How can a small helical protein hold on to a surface that mixes exposed hydrophobic side chains with charges and open backbone groups? Any polar group it buries gives up water and needs a new partner. That was the problem posed by ribosomal RNA large subunit methyltransferase H from Campylobacter hominis.

Target sequence: MSEIFVNSIQKNKNDFAMQIAEYIKMSQKFAALKDNVFFNQKIAKAQSIGKDEALKSYDEVYFAHKKGYLIALDERGEMIDSLQFAEILSKNSQISFFIGGAYGLSENFKQKMDKIISLTKLTLAHKIAKLMLFEQIFRGLCINAGHPYHK

Starting 94-residue minibinder: MSFAERVAALSDMMAGYSWESQQALVIALAFLQMNEDDSDDPEFRREFLENAREAVEELREFLRELPDDPENRDLREQIEEIIEQAERKLRRLQ

A model of the two together, with the target as the first chain:
Amino acid sequence: MSEIFVNSIQKNKNDFAMQIAEYIKMSQKFAALKDNVFFNQKIAKAQSIGKDEALKSYDEVYFAHKKGYLIALDERGEMIDSLQFAEILSKNSQISFFIGGAYGLSENFKQKMDKIISLTKLTLAHKIAKLMLFEQIFRGLCINAGHPYHK
Amino acid sequence: MSFAERVAALSDMMAGYSWESQQALVIALAFLQMNEDDSDDPEFRREFLENAREAVEELREFLRELPDDPENRDLREQIEEIIEQAERKLRRLQ
Repeated sequence: MSEIFVNSIQKNKNDFAMQIAEYIKMSQKFAALKDNVFFNQKIAKAQSIGKDEALKSYDEVYFAHKKGYLIALDERGEMIDSLQFAEILSKNSQISFFIGGAYGLSENFKQKMDKIISLTKLTLAHKIAKLMLFEQIFRGLCINAGHPYHK
Repeated sequence: MSFAERVAALSDMMAGYSWESQQALVIALAFLQMNEDDSDDPEFRREFLENAREAVEELREFLRELPDDPENRDLREQIEEIIEQAERKLRRLQ
């Protein structure tokens, strides 16, 4: 069974926790979809200092979580649609997605990614981008399984 | 009907139309799901209100492109309701 990790940096409870949990539950027959949320006092302090310290703190917490095929979400990334997304899911048995913190992701971290993607042309609030990622993952899994979600 | 089920149903009906319109649907439905009392983060609130306004404009463009055929009536009515509810919520939160 495929494993998919969504890694994000988020101080507070996600406004869409129930919706994300629903996508995880619906996806479980196709893949182990996991929501890994990171936040601690080191990140909080780094963010109060500035961009460079914040980016370094994100790199540190993400270091041990680079598993399988590595994908960063970035507004300047490659724009892909649901069929392209489904193809990525079908070719890789283990995938780690990374969503940046308030200051994004460092250039060094992005250079270590296998792919950098964008889901939309809009500059989205990070919580919305995360919800859309979960919807896209479920949609892609349905496409690959021939499930009715996407005909 | 759950959030995920509603997104799936409407997205299927919109599959022949732009990707931007389908993404706007997800954003608008997410905005309608958000509890007004749970959003105490002023920066997130500001960003989300802007994303909701952008999504409403994309859905209005979708309606302008949607053929006025009987088979599109249900989809048109559902998108019009989503826009109306989103605009009402936007006015309350401004």

All structures and binding effects described here came from computer prediction, not from laboratory experiments. Each variant carried swaps in the binder and was compared with the reference, the best design up to that point.

## Variant 1

Ala8 to Arg with Met34 to His was classed as affinity-enhancing in the prediction. In the first helix, Arg8 touched the target's Tyr149, as alanine had. Loop residue Met34 had only grazed the target's Asp15, whereas histidine hydrogen-bonded to it and also met neighbouring Phe16, plausibly because its ring is both polar and flat. This variant became the reference.

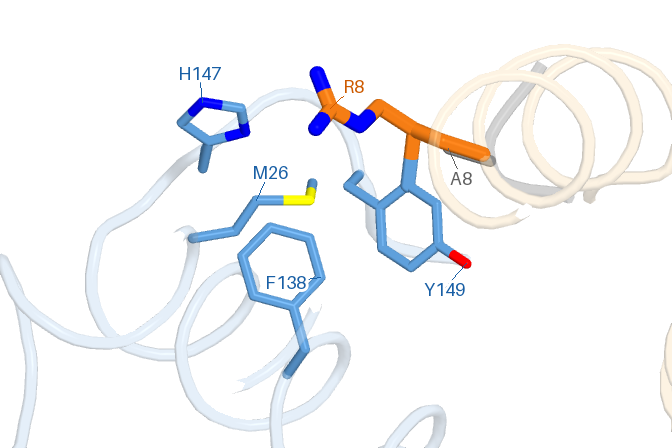
Ala8 to Arg near the target's Tyr149, with the old side chain gray, the new one orange and target residues blue. Dashes in these pictures mark polar contacts in a single prediction; the text follows the consensus of the predictions, so the two can differ.

## Variant 2

The binder bearing Arg8 to Ser and Glu20 to Arg was predicted to stick about as well as the reference. Serine still reached the target's Tyr149. In the second helix, Arg20 gave up glutamate's salt bridge to the target's Lys121 and found no steady partner. Neither original side chain seemed essential, and the reference stayed.

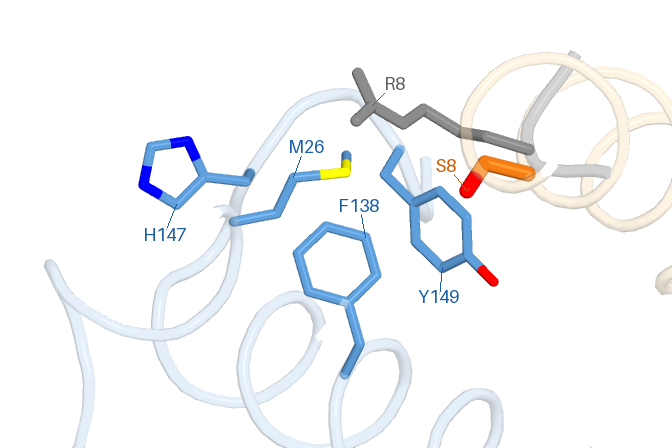
Arg8 to Ser beside the target's His147 and Tyr149.

## Variant 3

Swapping Ser2 to Asn and Ala4 to Val left predicted binding much like the reference's. Asn2 preserved the hydrogen bond to the target's Glu22. Val4 kept alanine's contacts with the target's Glu22, Tyr23 and Met26 and added Phe138, but the extra reach brought no evident benefit. Neither swap was kept.

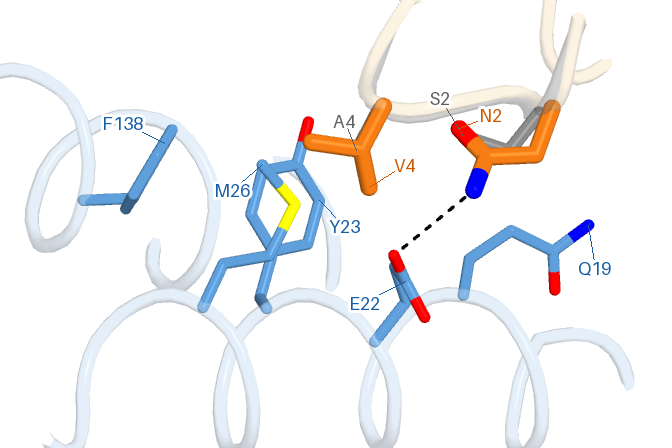
Ser2 to Asn and Ala4 to Val among the target's Glu22, Tyr23, Met26 and Phe138.

## Variant 4

Arg8 to Pro with Gln22 to Arg was predicted to be strongly affinity-reducing. Pro8 still touched the target's Tyr149, but proline lacks the backbone NH that a helix relies on. The binder's Gln22 had hydrogen-bonded to the target's Arg139, and arginine put a positive charge beside it instead. Helix strain and repulsion may both have contributed.

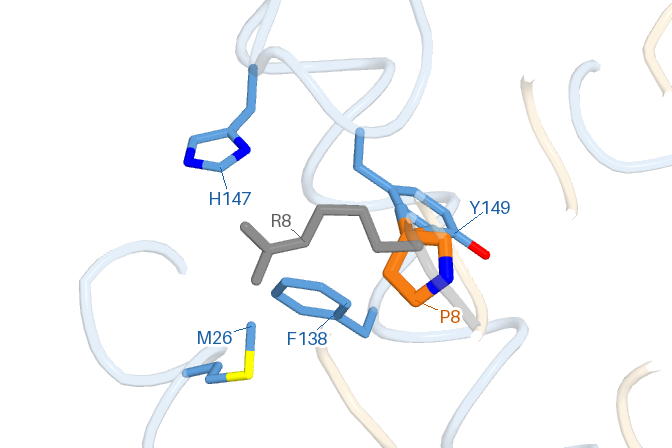
Arg8 to Pro near the target's Phe138, His147 and Tyr149.

## Variant 5

The binder bearing Glu5 to Arg and Arg8 to Pro was modelled as sticking worse than the reference. Arg5 removed a like-charge encounter with the target's Glu22 but made no lasting contact. Pro8 touched the target's Tyr149 and His150. With proline common to both weakened variants, disruption of the first helix was a reasonable suspicion.

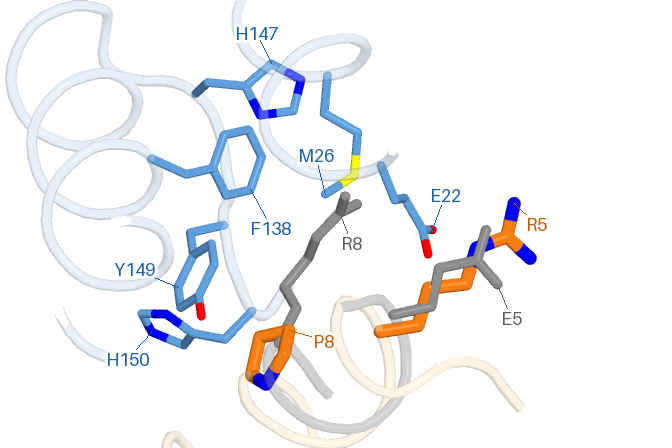
Glu5 to Arg and Arg8 to Pro with the target's Glu22, Tyr149 and His150.

## Variant 6

Changing Arg8 to Ala and Asn51 to Asp gave essentially unchanged predicted binding. Ala8 lay against the target's Tyr149 and His150. In the third helix, Asn51 had hydrogen-bonded to the target's backbone at Thr123 and Ala125; aspartate, with no side-chain donor, kept only the Ala125 bond. The reference stayed, and the tolerance for alanine suggested that His34 explained the earlier gain.

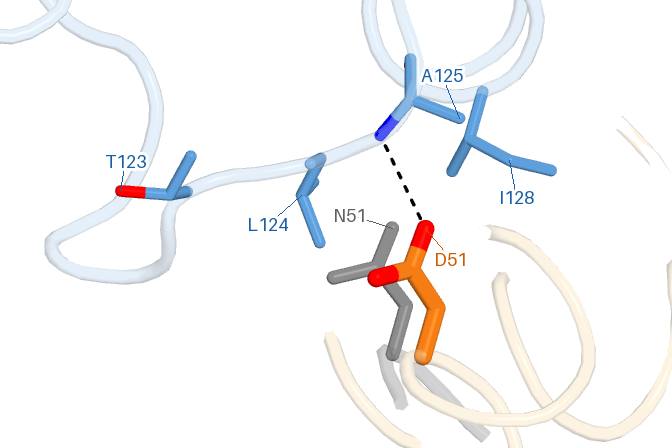
Asn51 to Asp beside the target's Thr123, Leu124 and Ala125.

## Variant 7

Ala4 to Ser with His34 to Leu came out as affinity-reducing in the model. Ser4 hydrogen-bonded to the target's Glu22 and stayed against Tyr23 and Met26. Leu34 still touched the target's Asp15 but could not hydrogen-bond to it, and it lost Phe16. That fitted a useful role for histidine, although serine could have shared the blame.

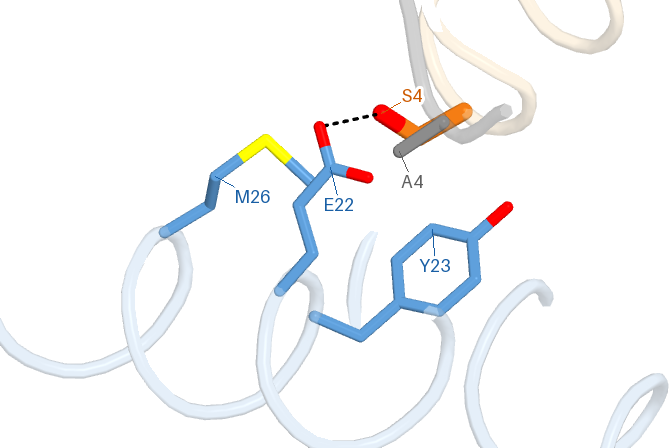
Ala4 to Ser beside the target's Glu22, Tyr23 and Met26.

## Variant 8

The binder bearing Ser11 to Arg and Trp19 to Tyr was predicted to stick better than the reference. Ser11 had scarcely reached the target's Arg139. Arginine formed a salt bridge with the target's Glu135 and hydrogen bonds to Ser82 and Gln136, apparently enough to offset the like charge of Arg139.

Trp19 had rested on the target's Asp81, Ser82 and Gln136. Tyrosine lost the Ser82 contact but hydrogen-bonded to the target's Gln136 and the backbone of Ile80, a good use for a ring tipped with a hydroxyl. This variant became the reference.

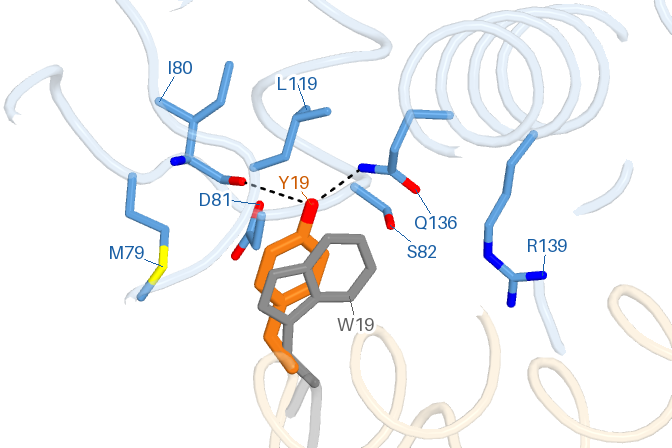
Trp19 to Tyr among the target's Ile80, Asp81, Ser82 and Gln136.

## Variant 9

Swapping Gln23 to His and Ala30 to Pro made a weaker predicted binder. Like glutamine, His23 hydrogen-bonded to the target's Leu119 backbone and touched Met132. Pro30 kept the target's Phe16 and added Leu131, but the binder's His34 lost Phe16. Proline may have distorted the second helix, though the swaps were not separated.

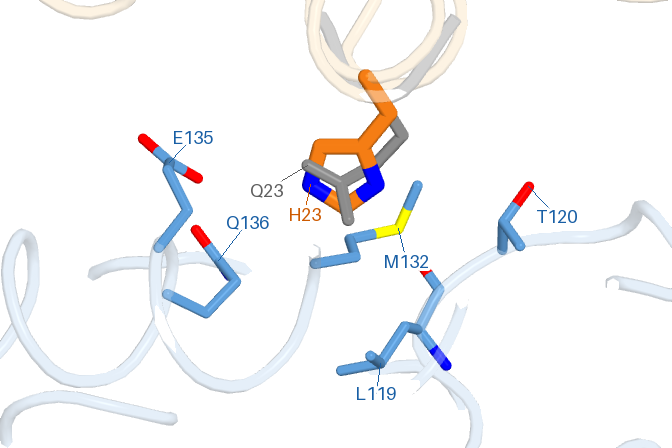
Gln23 to His near the target's Leu119 and Met132.

## Variant 10

Gln23 to Leu with Phe48 to Val was computed to be affinity-reducing. Leu23 touched the target's Thr120 and Met132 but forfeited the backbone hydrogen bond. Phe48, in the third helix, had spanned the target's Phe16 and Ile128, while valine reached only Ile128. The shrunken hydrophobic contact was one likely cost.

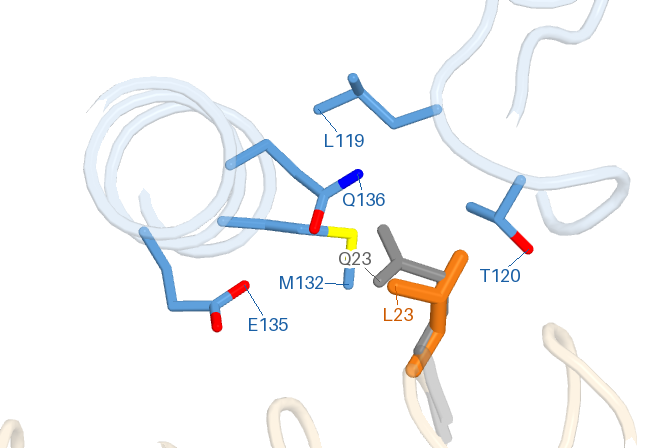
Gln23 to Leu near the target's Leu119, Thr120 and Met132.

## Variant 11

The binder bearing Asp12 to Asn and Asn51 to Asp was expected to hold less well than the reference. Asn12 traded a salt bridge with the target's Arg139 for hydrogen bonds to that residue and the Tyr149 backbone. Asp51 again lost the target's Thr123. Since Asp51 had been tolerated in an earlier setting, the missing charge at position 12 seemed the likelier cause.

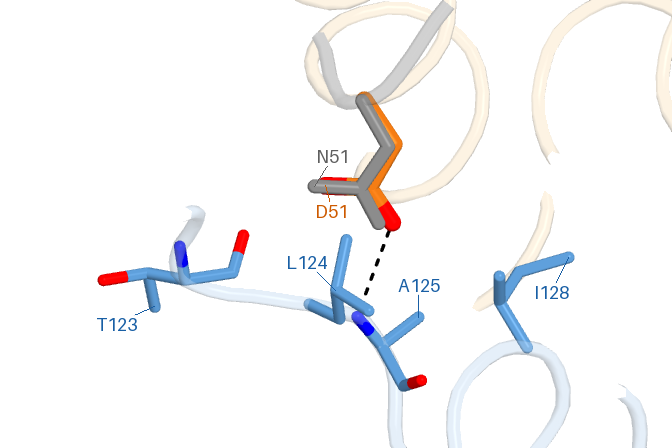
Asn51 to Asp with the target's Thr123, Ala125 and Ile128.

## Variant 12

With Ser39 to Tyr and Asn51 to Phe, predicted binding weakened. Loop residue Ser39 had hydrogen-bonded to the target's Asp15, but tyrosine found no stable contact. Phe51 spread across the target's Thr123, Leu124, Ala125 and Ile128 while giving up asparagine's backbone bonds. Wider nonpolar contact apparently could not repay the polar losses.

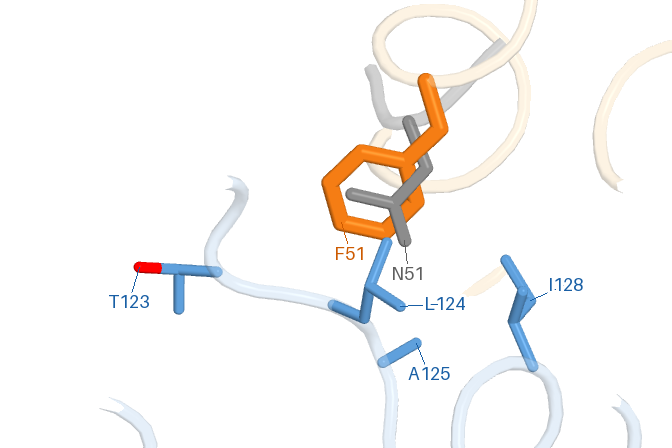
Asn51 to Phe against the target's Thr123, Leu124, Ala125 and Ile128.

## Variant 13

Phe44 to Gln with Glu54 to Met was classed as roughly affinity-neutral by the prediction. Phe44 had covered the target's Asp15, Phe16, Ala125, Lys127 and Ile128; glutamine instead hydrogen-bonded to the His126 backbone. Met54 touched the target's Leu122, as glutamate had. New contacts, including a hydrogen bond from the binder's His34 to the target's Lys127, may have compensated. The reference stayed.

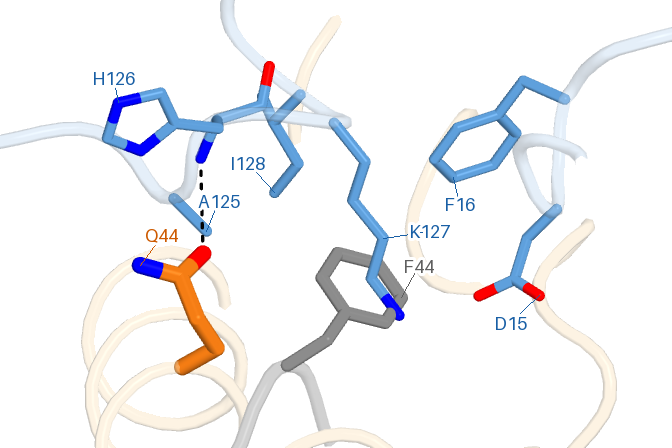
Phe44 to Gln near the target's Phe16, His126, Lys127 and Ile128.

## Variant 14

The binder bearing Gln23 to Lys and Glu54 to Tyr was predicted to stick about as well as the reference. Lys23 exchanged the bond to the target's Leu119 backbone for a salt bridge with Glu135 and a hydrogen bond to Gln136, perhaps an even trade. Tyr54 remained on the target's Leu122. Neither was carried forward.

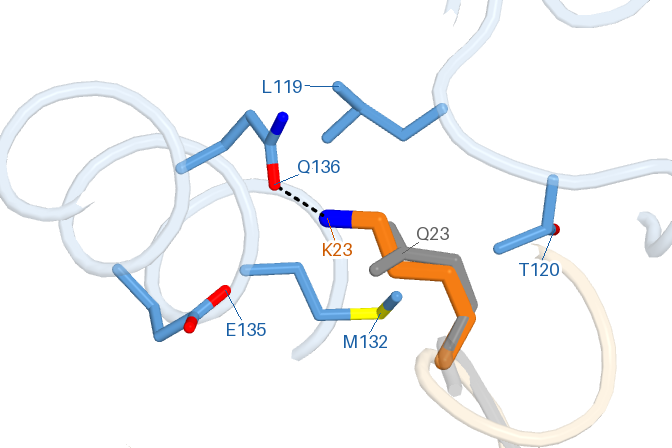
Gln23 to Lys among the target's Met132, Glu135 and Gln136.

## Variant 15

Swapping Arg11 to Ser and Glu54 to Met left a weaker binder in the model. Ser11 hydrogen-bonded to the target's Arg139 but abandoned Ser82, Glu135 and Gln136, and the binder's Asp12 lost its salt bridge. Met54 stayed on the target's Leu122 and had appeared in a neutral variant, so the loss probably came from removing arginine.

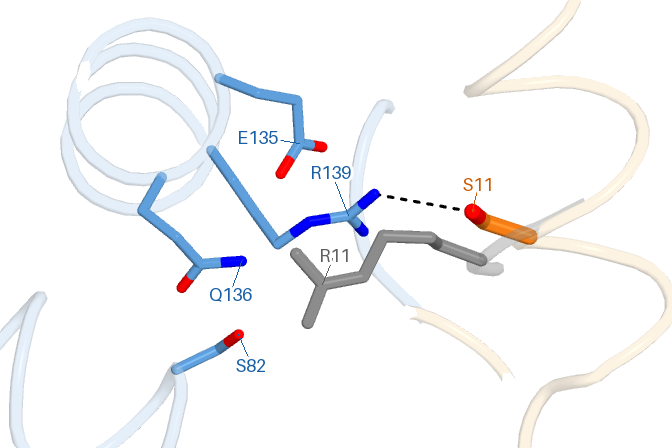
Arg11 to Ser with the target's Ser82, Glu135, Gln136 and Arg139.

## Variant 16

Ala4 to Leu with Phe48 to Trp was predicted to reduce affinity sharply. Leu4 added the target's Phe138 to alanine's contacts, much as valine had, and Trp48 still met the target's Phe16 and Ile128. The contacts did not explain the drop, though crowding by either larger side chain was possible.

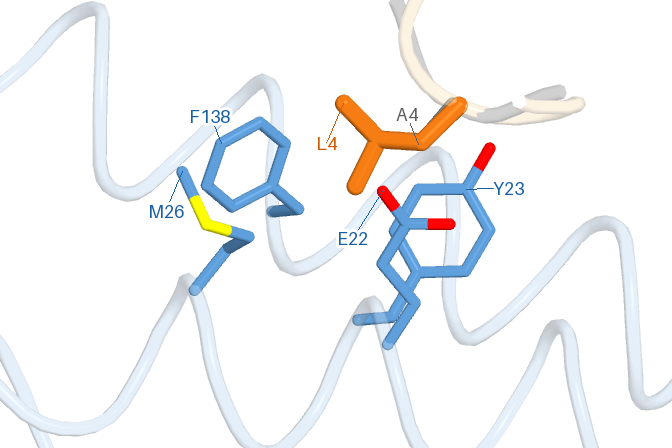
Ala4 to Leu among the target's Glu22, Tyr23, Met26 and Phe138.

## The resulting design

Variant 8 was the best overall, carrying Ala8 to Arg, Ser11 to Arg, Trp19 to Tyr and Met34 to His. It was predicted to bind far better than the start, with a confidently modelled interface.

Final sequence: MSFAERVRALRDMMAGYSYESQQALVIALAFLQHNEDDSDDPEFRREFLENAREAVEELREFLRELPDDPENRDLREQIEEIIEQAERKLRRLQ

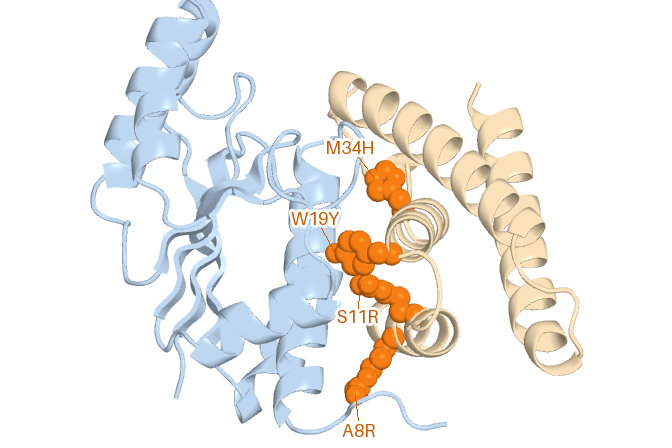
The whole final complex, with the target pale blue, the binder pale orange and the changed side chains as orange spheres.

## What the target asked of a binder

Because swaps came in pairs, these preferences remained inferences. The predictions favored matched polar partners around the target's Gln136: a long positive side chain at binder position 11 reaching the target's Glu135, a negative one at 12 facing its Arg139, and tyrosine at 19 bonding to its Ile80 backbone. They also favored binder His34 and Ser39 at the target's Asp15, and a small polar residue at 51 along its Ala125 backbone.

For nonpolar contact, they favored fit over bulk, with alanine or valine at binder position 4 and phenylalanine at 48 bridging the target's Phe16 and Ile128. Binder positions 20, 44 and 54 appeared permissive, as did 8 apart from proline. The predictions argued against proline within helices, arginine at binder position 22 beside the target's Arg139, enlarging positions 4 and 48 together, and replacing hydrogen-bonding side chains with purely hydrophobic ones.